# Pairing a minibinder with a strand of a spikemoss protein

An aspartate sits in a short target strand, just after a tyrosine and a leucine, offering a negative charge beside backbone that another strand can pair with. The target is a leucine-rich repeat-containing N-terminal plant-type domain-containing protein from Selaginella moellendorffii.

The target sequence: MSRIDGYSLKDAQALVAFRATVWYDPLNIFASWHVTGVVGEHACNFKGVECDRNLYRIKYVDISGCQLRGIVPAVLGNITLAWGFNLSNNEFMGPIPRGFGRMPNLKYLDLSNNLLTGKEHLQHADLTISWQEACLPMLVGCVT

The starting minibinder, 63 residues long: VSRNDLIRQAKARYPDKDVTVIIYNTRDGDYAVLLRSLRRRDTWRVFIFDREGRLLSEREVPA

The two are predicted to dock like this:
Amino acid sequence: MSRIDGYSLKDAQALVAFRATVWYDPLNIFASWHVTGVVGEHACNFKGVECDRNLYRIKYVDISGCQLRGIVPAVLGNITLAWGFNLSNNEFMGPIPRGFGRMPNLKYLDLSNNLLTGKEHLQHADLTISWQEACLPMLVGCVT
Amino acid sequence: VSRNDLIRQAKARYPDKDVTVIIYNTRDGDYAVLLRSLRRRDTWRVFIFDREGRLLSEREVPA
Repeated sequence: MSRIDGYSLKDAQALVAFRATVWYDPLNIFASWHVTGVVGEHACNFKGVECDRNLYRIKYVDISGCQLRGIVPAVLGNITLAWGFNLSNNEFMGPIPRGFGRMPNLKYLDLSNNLLTGKEHLQHADLTISWQEACLPMLVGCVT
Repeated sequence: VSRNDLIRQAKARYPDKDVTVIIYNTRDGDYAVLLRSLRRRDTWRVFIFDREGRLLSEREVPA
């Protein structure tokens, strides 16, 4: 049975928050990323967004190769039914955000070919604490 | 050099087929491909590939 409550709106609001952290969108892909905050609104007509047909919940976002400049925010982790994000081949900068590792359905996250800081720069962030870079848990294999 | 090829190589070395894949570039410009079982969620298997697609290292860290 499909849900008609506010979860589809919350998904859309997370994407609108993402749009707010992107300051250069030369292909105008975010033109469709709008909601007014009314319960029942969804993001399924947002460019690059694919939804579950029954729940109108976001499952996949592909905005790769769009020359975007901005930050990838942790709020994307609130899109709890998403199975994938392809954000590759842009000019996103800043840290790899926390929250993706706790998403229950996430199967694919592509952040390659951006200007993101490496995991080493964020070793003290929650992401580093959760799985630490490849070096630390195996004292023999990293900084020795 | 293809991201799909790197993911395929990593998955061939990982016993569970139902996984989360995270891929990003390290500070040195290499590719990091991280795999974690969707069921167990206990560890990340971390594969580092250079720009030519050669496997440089493979480690396992807590999730």

The binder lays its first strand along target Lys107 to Ser112, while Arg3 in its helix forms a salt bridge with target Asp110. Every structure and outcome here is computed, with no experiment behind it. Each candidate is built on and compared with the reference, the best design so far.

## 1. T20N

How does T20N compare with the reference in affinity? It is predicted to fall short. Binder Thr20, in the first strand, rests against target Leu106 and hydrogen-bonds to its backbone. With asparagine, the binder has no reliable placement, perhaps because threonine's branched side chain suits a strand better.

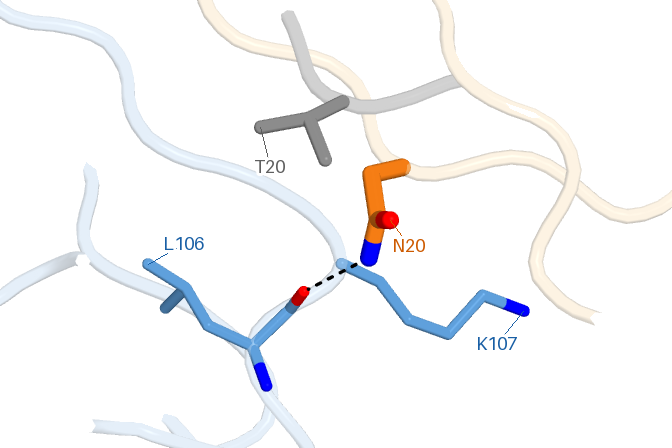
T20N near target Leu106 and Lys107, with the old side chain gray, the new one orange and target residues blue. Here and below, any dashes link polar atoms that lie close in one sampled model; a bond that most other predictions lack is treated as absent in the text.

## 2. D18V+P62K

Does D18V+P62K reduce affinity? Yes, predicted affinity drops sharply. The binder's loop residue Asp18 only grazes target Lys107, and Pro62 in its fourth strand has no lasting partner. Such sparse contacts don't explain why the candidate fails to dock convincingly.

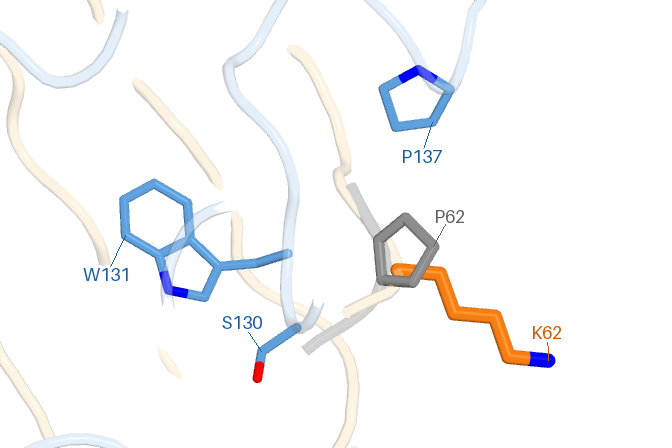
P62K, laid onto the earlier pose, with target Ser130, Trp131 and Pro137.

## 3. D18G+I22W+Y31T

Would D18G+I22W+Y31T hurt the binder's grip? Yes, it is expected to weaken binding. The binder docks differently: position 22 leaves target Leu109 for Gly94, Pro95 and Thr117, and Gly18 brushes target Thr144. In the second strand, Thr31 loses the tyrosine's hold on target Ser112 and Asn113.

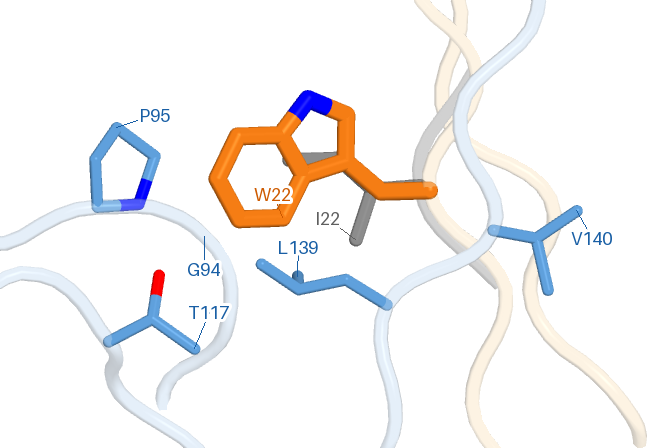
I22W, with the old binder laid onto the new pose, and target Gly94, Pro95 and Thr117.

## 4. I23W+L38F

Is binding lower or higher after I23W+L38F? Much lower, by prediction, with no dependable pose. Binder Ile23 lies against target Asp110 and makes backbone hydrogen bonds with Leu109, Leu111 and Ser112, while the binder's loop residue Leu38 touches target Lys107. Either larger side chain could crowd the pairing.

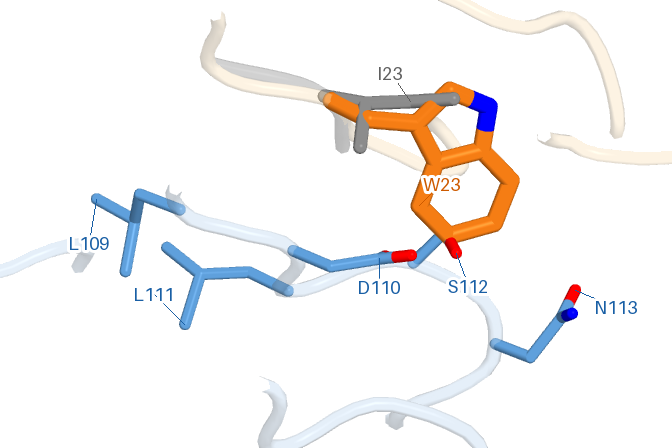
I23W, laid onto the earlier pose, beside target Leu109 through Asn113.

## 5. S57R

How does S57R measure up against the reference? It is predicted to bind better. Ser57, in the binder's fourth strand, has no steady partner, whereas arginine forms a salt bridge with target Glu133 as the pose shifts. That long, positive side chain plausibly supplies the gain, and this candidate becomes the reference.

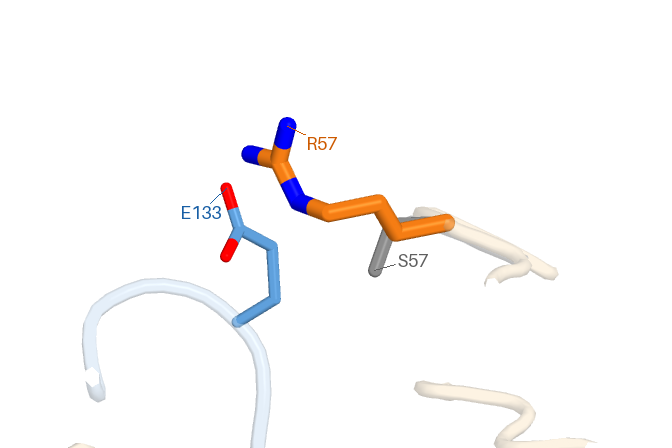
S57R with target Glu133.

## 6. I23G

Does I23G reduce affinity? Yes, computed affinity falls steeply, and the binder finds no convincing position. Glycine retains the backbone groups that pair with the target, but it has no side chain to lay against target Asp110, and its flexibility probably loosens the strand.

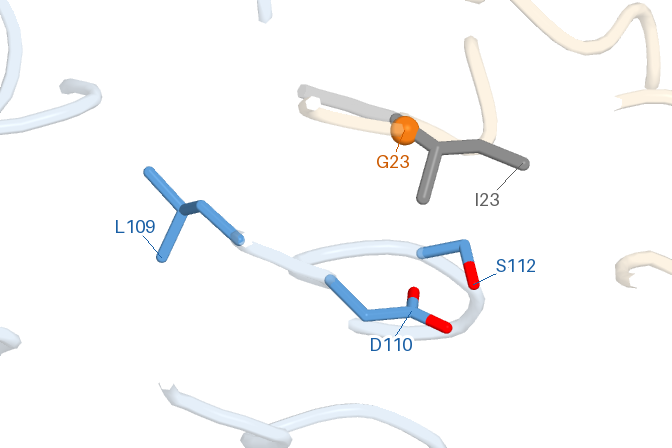
I23G, laid onto the earlier pose, with target Leu109, Asp110 and Ser112.

## 7. I23L+R36D+I48V

Would I23L+R36D+I48V hurt the grip? Yes, modelled binding weakens greatly, and docking becomes uncertain. Leucine moves the branch point of binder Ile23 away from the backbone. Aspartate reverses the charge of second-strand Arg36, which bonds to target Gly101's backbone, and valine shortens third-strand Ile48, which touches target Glu133. Their effects cannot be separated here.

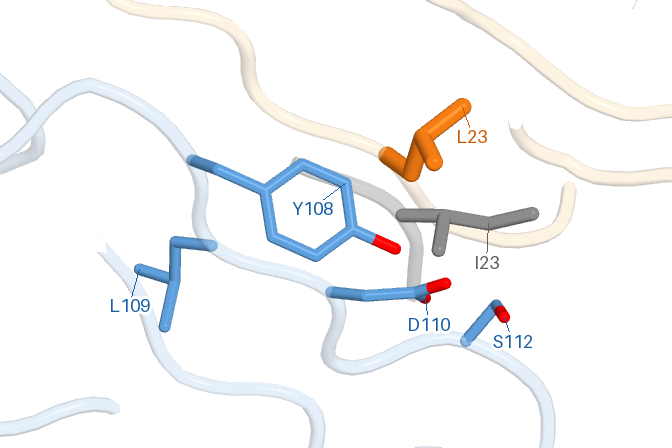
I23L with target Tyr108, Leu109, Asp110 and Ser112.

## 8. R3S+Y24A

Is binding lower or higher after R3S+Y24A? Higher, the prediction says, so both substitutions carry forward. Binder Ser3 hydrogen-bonds to target Asp110, replacing arginine's salt bridge and its bond to target Ser88. Binder Tyr24 leans on target Ile96 and Leu111, whereas alanine just skims Leu111, Ser112 and Leu139.

The pose shifts, bringing binder Thr20 against target Lys107 and binder Arg59 against target Met138. Smaller side chains may let the binder seat better, though neither is tested alone.

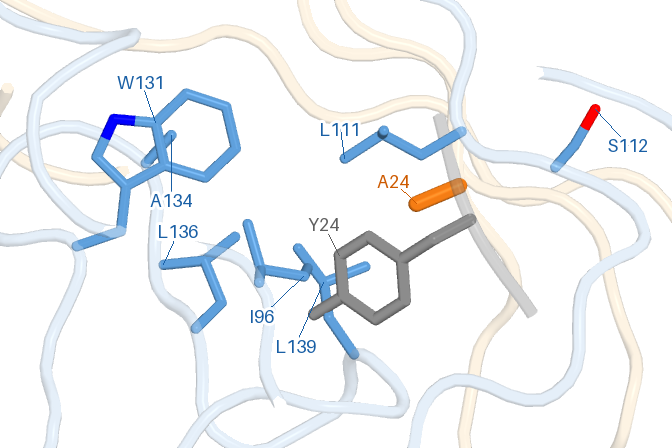
Y24A among target residues including Ile96, Leu111, Ser112 and Leu139.

## 9. I22W+L34V

How does I22W+L34V compare with the reference? Its predicted affinity falls far short. Binder Trp22 keeps target Leu109 and adds Phe100, Gly101 and Ala134, while position 34 in the second strand trades target Leu139 for Leu136. The pose shifts and binder Arg41 loses its bond to target Pro104's backbone, so the added bulk may be displacing the binder.

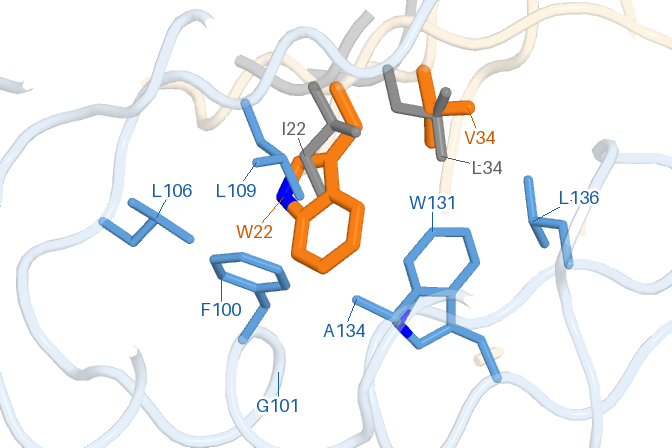
I22W+L34V with target residues including Phe100, Gly101, Leu109, Ala134 and Leu136.

## 10. V21L+I23R+R27K

Does V21L+I23R+R27K reduce affinity? Yes, a large decrease is predicted, without a trustworthy pose. Binder Val21 pairs with the backbone of target Lys107 and Leu109, and the binder's Arg27 loop lightly meets target Pro137, Met138 and Val140. Losing the strand-favoring side chains at both 21 and 23 is a plausible cause.

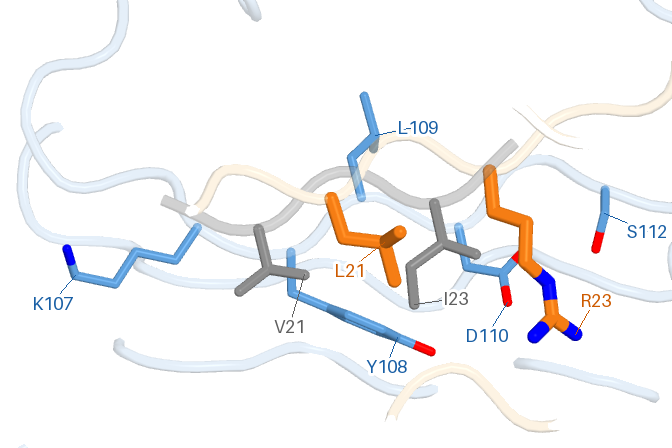
V21L+I23R along target Lys107 to Asp110 and Ser112.

## 11. Y31L+R59Y

Would Y31L+R59Y hurt the grip? Yes, weaker binding is expected. Binder Leu31 cannot make tyrosine's hydrogen bond to target Asn113 and hardly reaches Ser112. In the fourth strand, Tyr59 only grazes target Leu127 and Met138, loosening arginine's contact with the latter. The pose shifts, and binder Asn25 also stops resting on target Ser112.

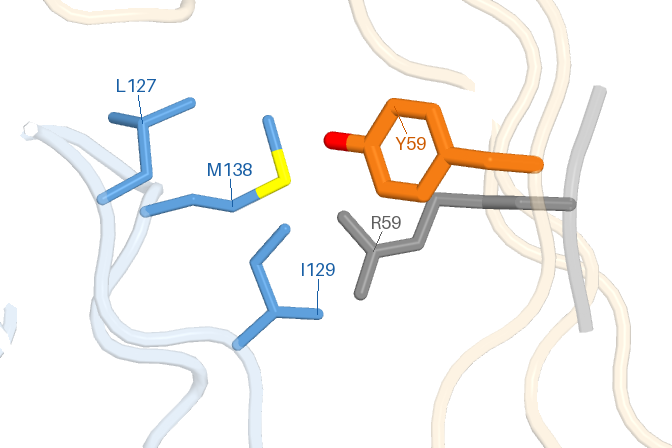
R59Y with target Leu127, Ile129 and Met138.

## 12. T20D+A24V+R59Y

Is binding lower or higher after T20D+A24V+R59Y? Far lower in the model, which cannot place the binder reliably. Binder Thr20's contacts with target Leu106 and Lys107 and Arg59's with target Met138 are both at stake, and position 24 grows bulkier. Aspartate, like asparagine, may suit the strand poorly.

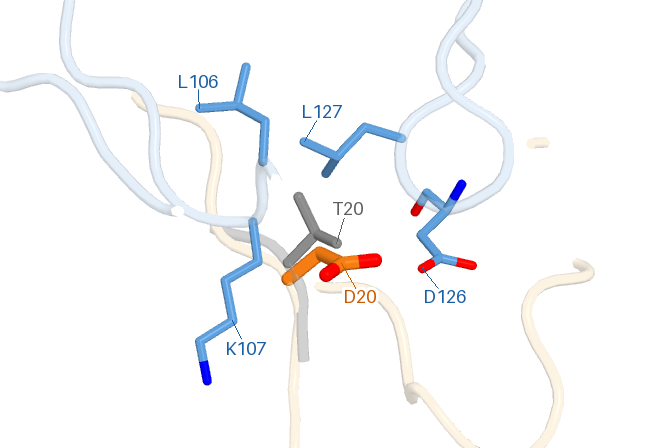
T20D with target Leu106, Lys107, Asp126 and Leu127.

## 13. S2T+I23V+I48V

How does S2T+I23V+I48V compare with the reference? It is predicted to outperform it and takes its place. Binder Val23 preserves the backbone pairing and the contact with target Asp110, Val48 settles against target Met138, and Thr2, like serine, has no steady partner.

Elsewhere, binder Ala24 meets target Leu139, and binder Arg27 engages target Met138 and the backbone of Cys142, while binder Arg59 lets go of Met138. The smaller valines may allow a closer fit, but the credit belongs to the combination.

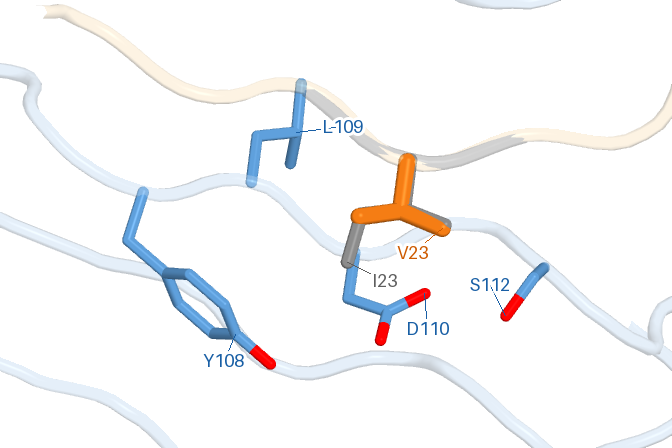
I23V with target Tyr108, Leu109, Asp110 and Ser112.

## 14. V23K+R27I+V61L

Does V23K+R27I+V61L reduce affinity? Yes, the modelled loss is large. Binder Lys23 keeps the pairing and even adds a hydrogen bond to target Ser112. However, Ile27 gives up arginine's hold on target Pro137, Met138 and Cys142, and fourth-strand Leu61 loses target Leu136. As the pose shifts, binder Arg36 and Trp44 also lose their bonds to target Glu133. Strand pairing alone appears insufficient.

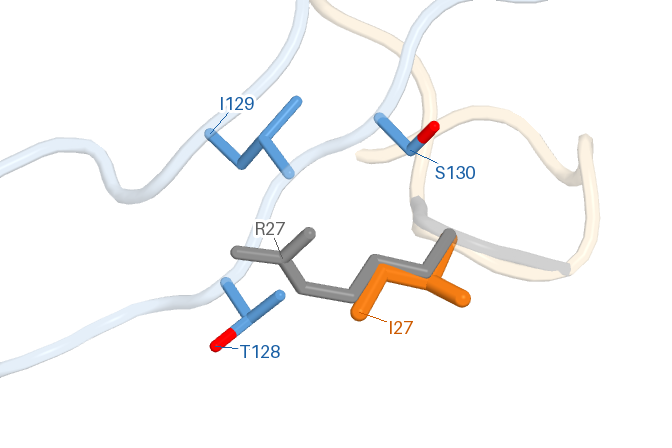
R27I, with the old binder laid onto the new pose, and target Thr128, Ile129 and Ser130.

## 15. V19Y

Would V19Y hurt the grip? Yes, it is predicted to weaken binding. Either side chain at this first-strand position merely brushes target Lys107, so the effect looks indirect. Binder Val21 and Ile22 gain target Tyr108 and Trp131 respectively, but binder Ala24 leaves target Leu139 and binder Trp44 stops leaning on target Glu133.

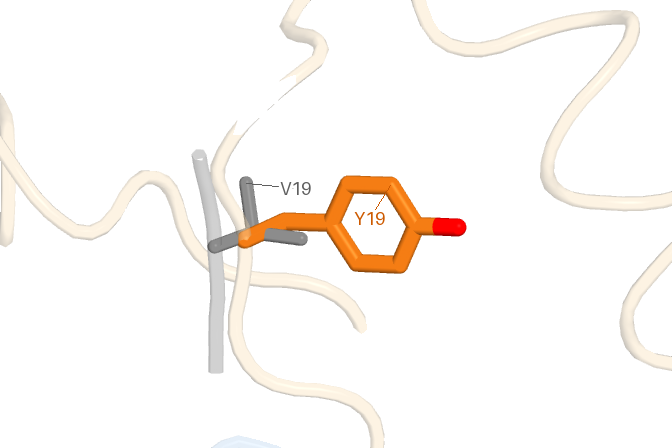
V19Y, with no target residue close enough to draw.

## 16. W44I

Is binding lower or higher after W44I? Lower, as computed. Trp44, in the binder's third strand, covers target Glu133 and Ala134 and hydrogen-bonds to Glu133's backbone. Isoleucine has neither the broad ring nor its hydrogen-bond donor, and makes no lasting contact. The pose shifts, and binder Ala24, Asn25 and Arg27 lose links to target Leu139, Val140 and Pro137, suggesting that tryptophan steadies this whole flank.

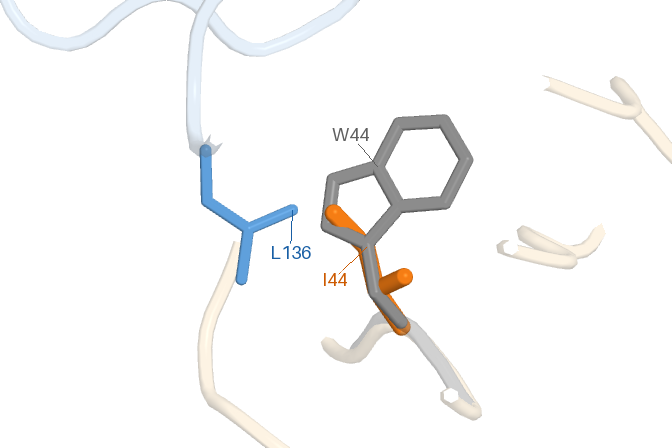
W44I, with the old binder laid onto the new pose, and target Leu136.

## 17. T20W+V21Y

How does T20W+V21Y compare with the reference? Its predicted affinity is far lower. Binder Trp20 retains threonine's contacts with target Leu106 and Lys107, and Tyr21 keeps the backbone pairing while adding target Tyr108. Binder Arg41 loses its bond to target Pro104, but that hardly explains so large a drop.

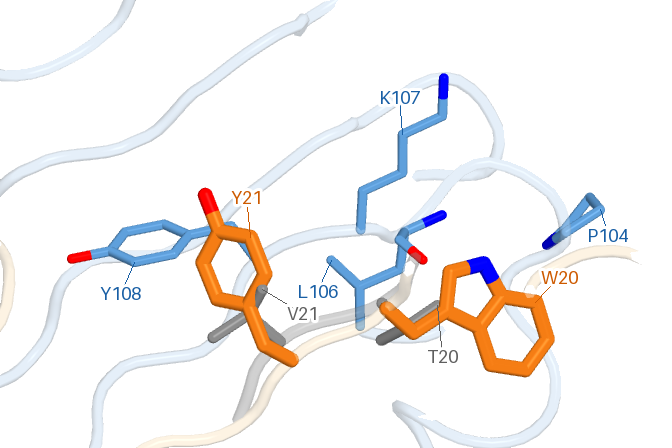
T20W+V21Y with target Pro104, Leu106, Lys107 and Tyr108.

## What this target wants from a binder

Candidate 13 is the best overall, carrying S2T+R3S+I23V+Y24A+I48V+S57R, with a confident modelled interface and far better predicted binding than the start.

Its sequence: VTSNDLIRQAKARYPDKDVTVIVANTRDGDYAVLLRSLRRRDTWRVFVFDREGRLLREREVPA

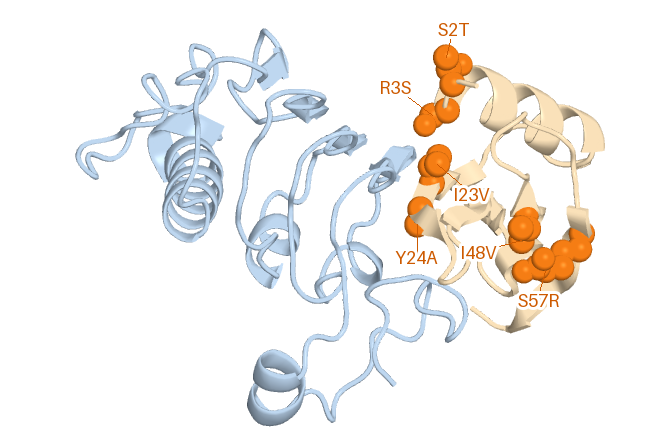
The final complex, with the target pale blue, the binder pale orange and side chains that differ from the start as orange spheres.

The predictions favor a binder strand paired with target Lys107 to Ser112, carrying compact side chains that branch close to the backbone: Thr20, Val21, Ile22 and valine or isoleucine at 23. They also favor the small Ser3 and Ala24 together, and binder Tyr31 hydrogen-bonding to target Asn113.

Along the target loop from Glu133 to Cys142, the preferred design has Trp44 over Glu133 and Ala134, Arg27 bonding to the backbone, and hydrophobic Leu34, Val46, Val48 and Val61 against target Leu136, Met138 and Leu139. A positive partner for target Glu133 also looks useful. Binder Arg57 fills that role when introduced, though Arg36 holds the salt bridge in the final model.

The predictions disfavor glycine at binder position 23, asparagine at 20, tyrosine at 19 and isoleucine at 44. Every candidate that adds an aromatic ring to the first strand also fares worse, even when it gains contacts, although most of those carry other substitutions too.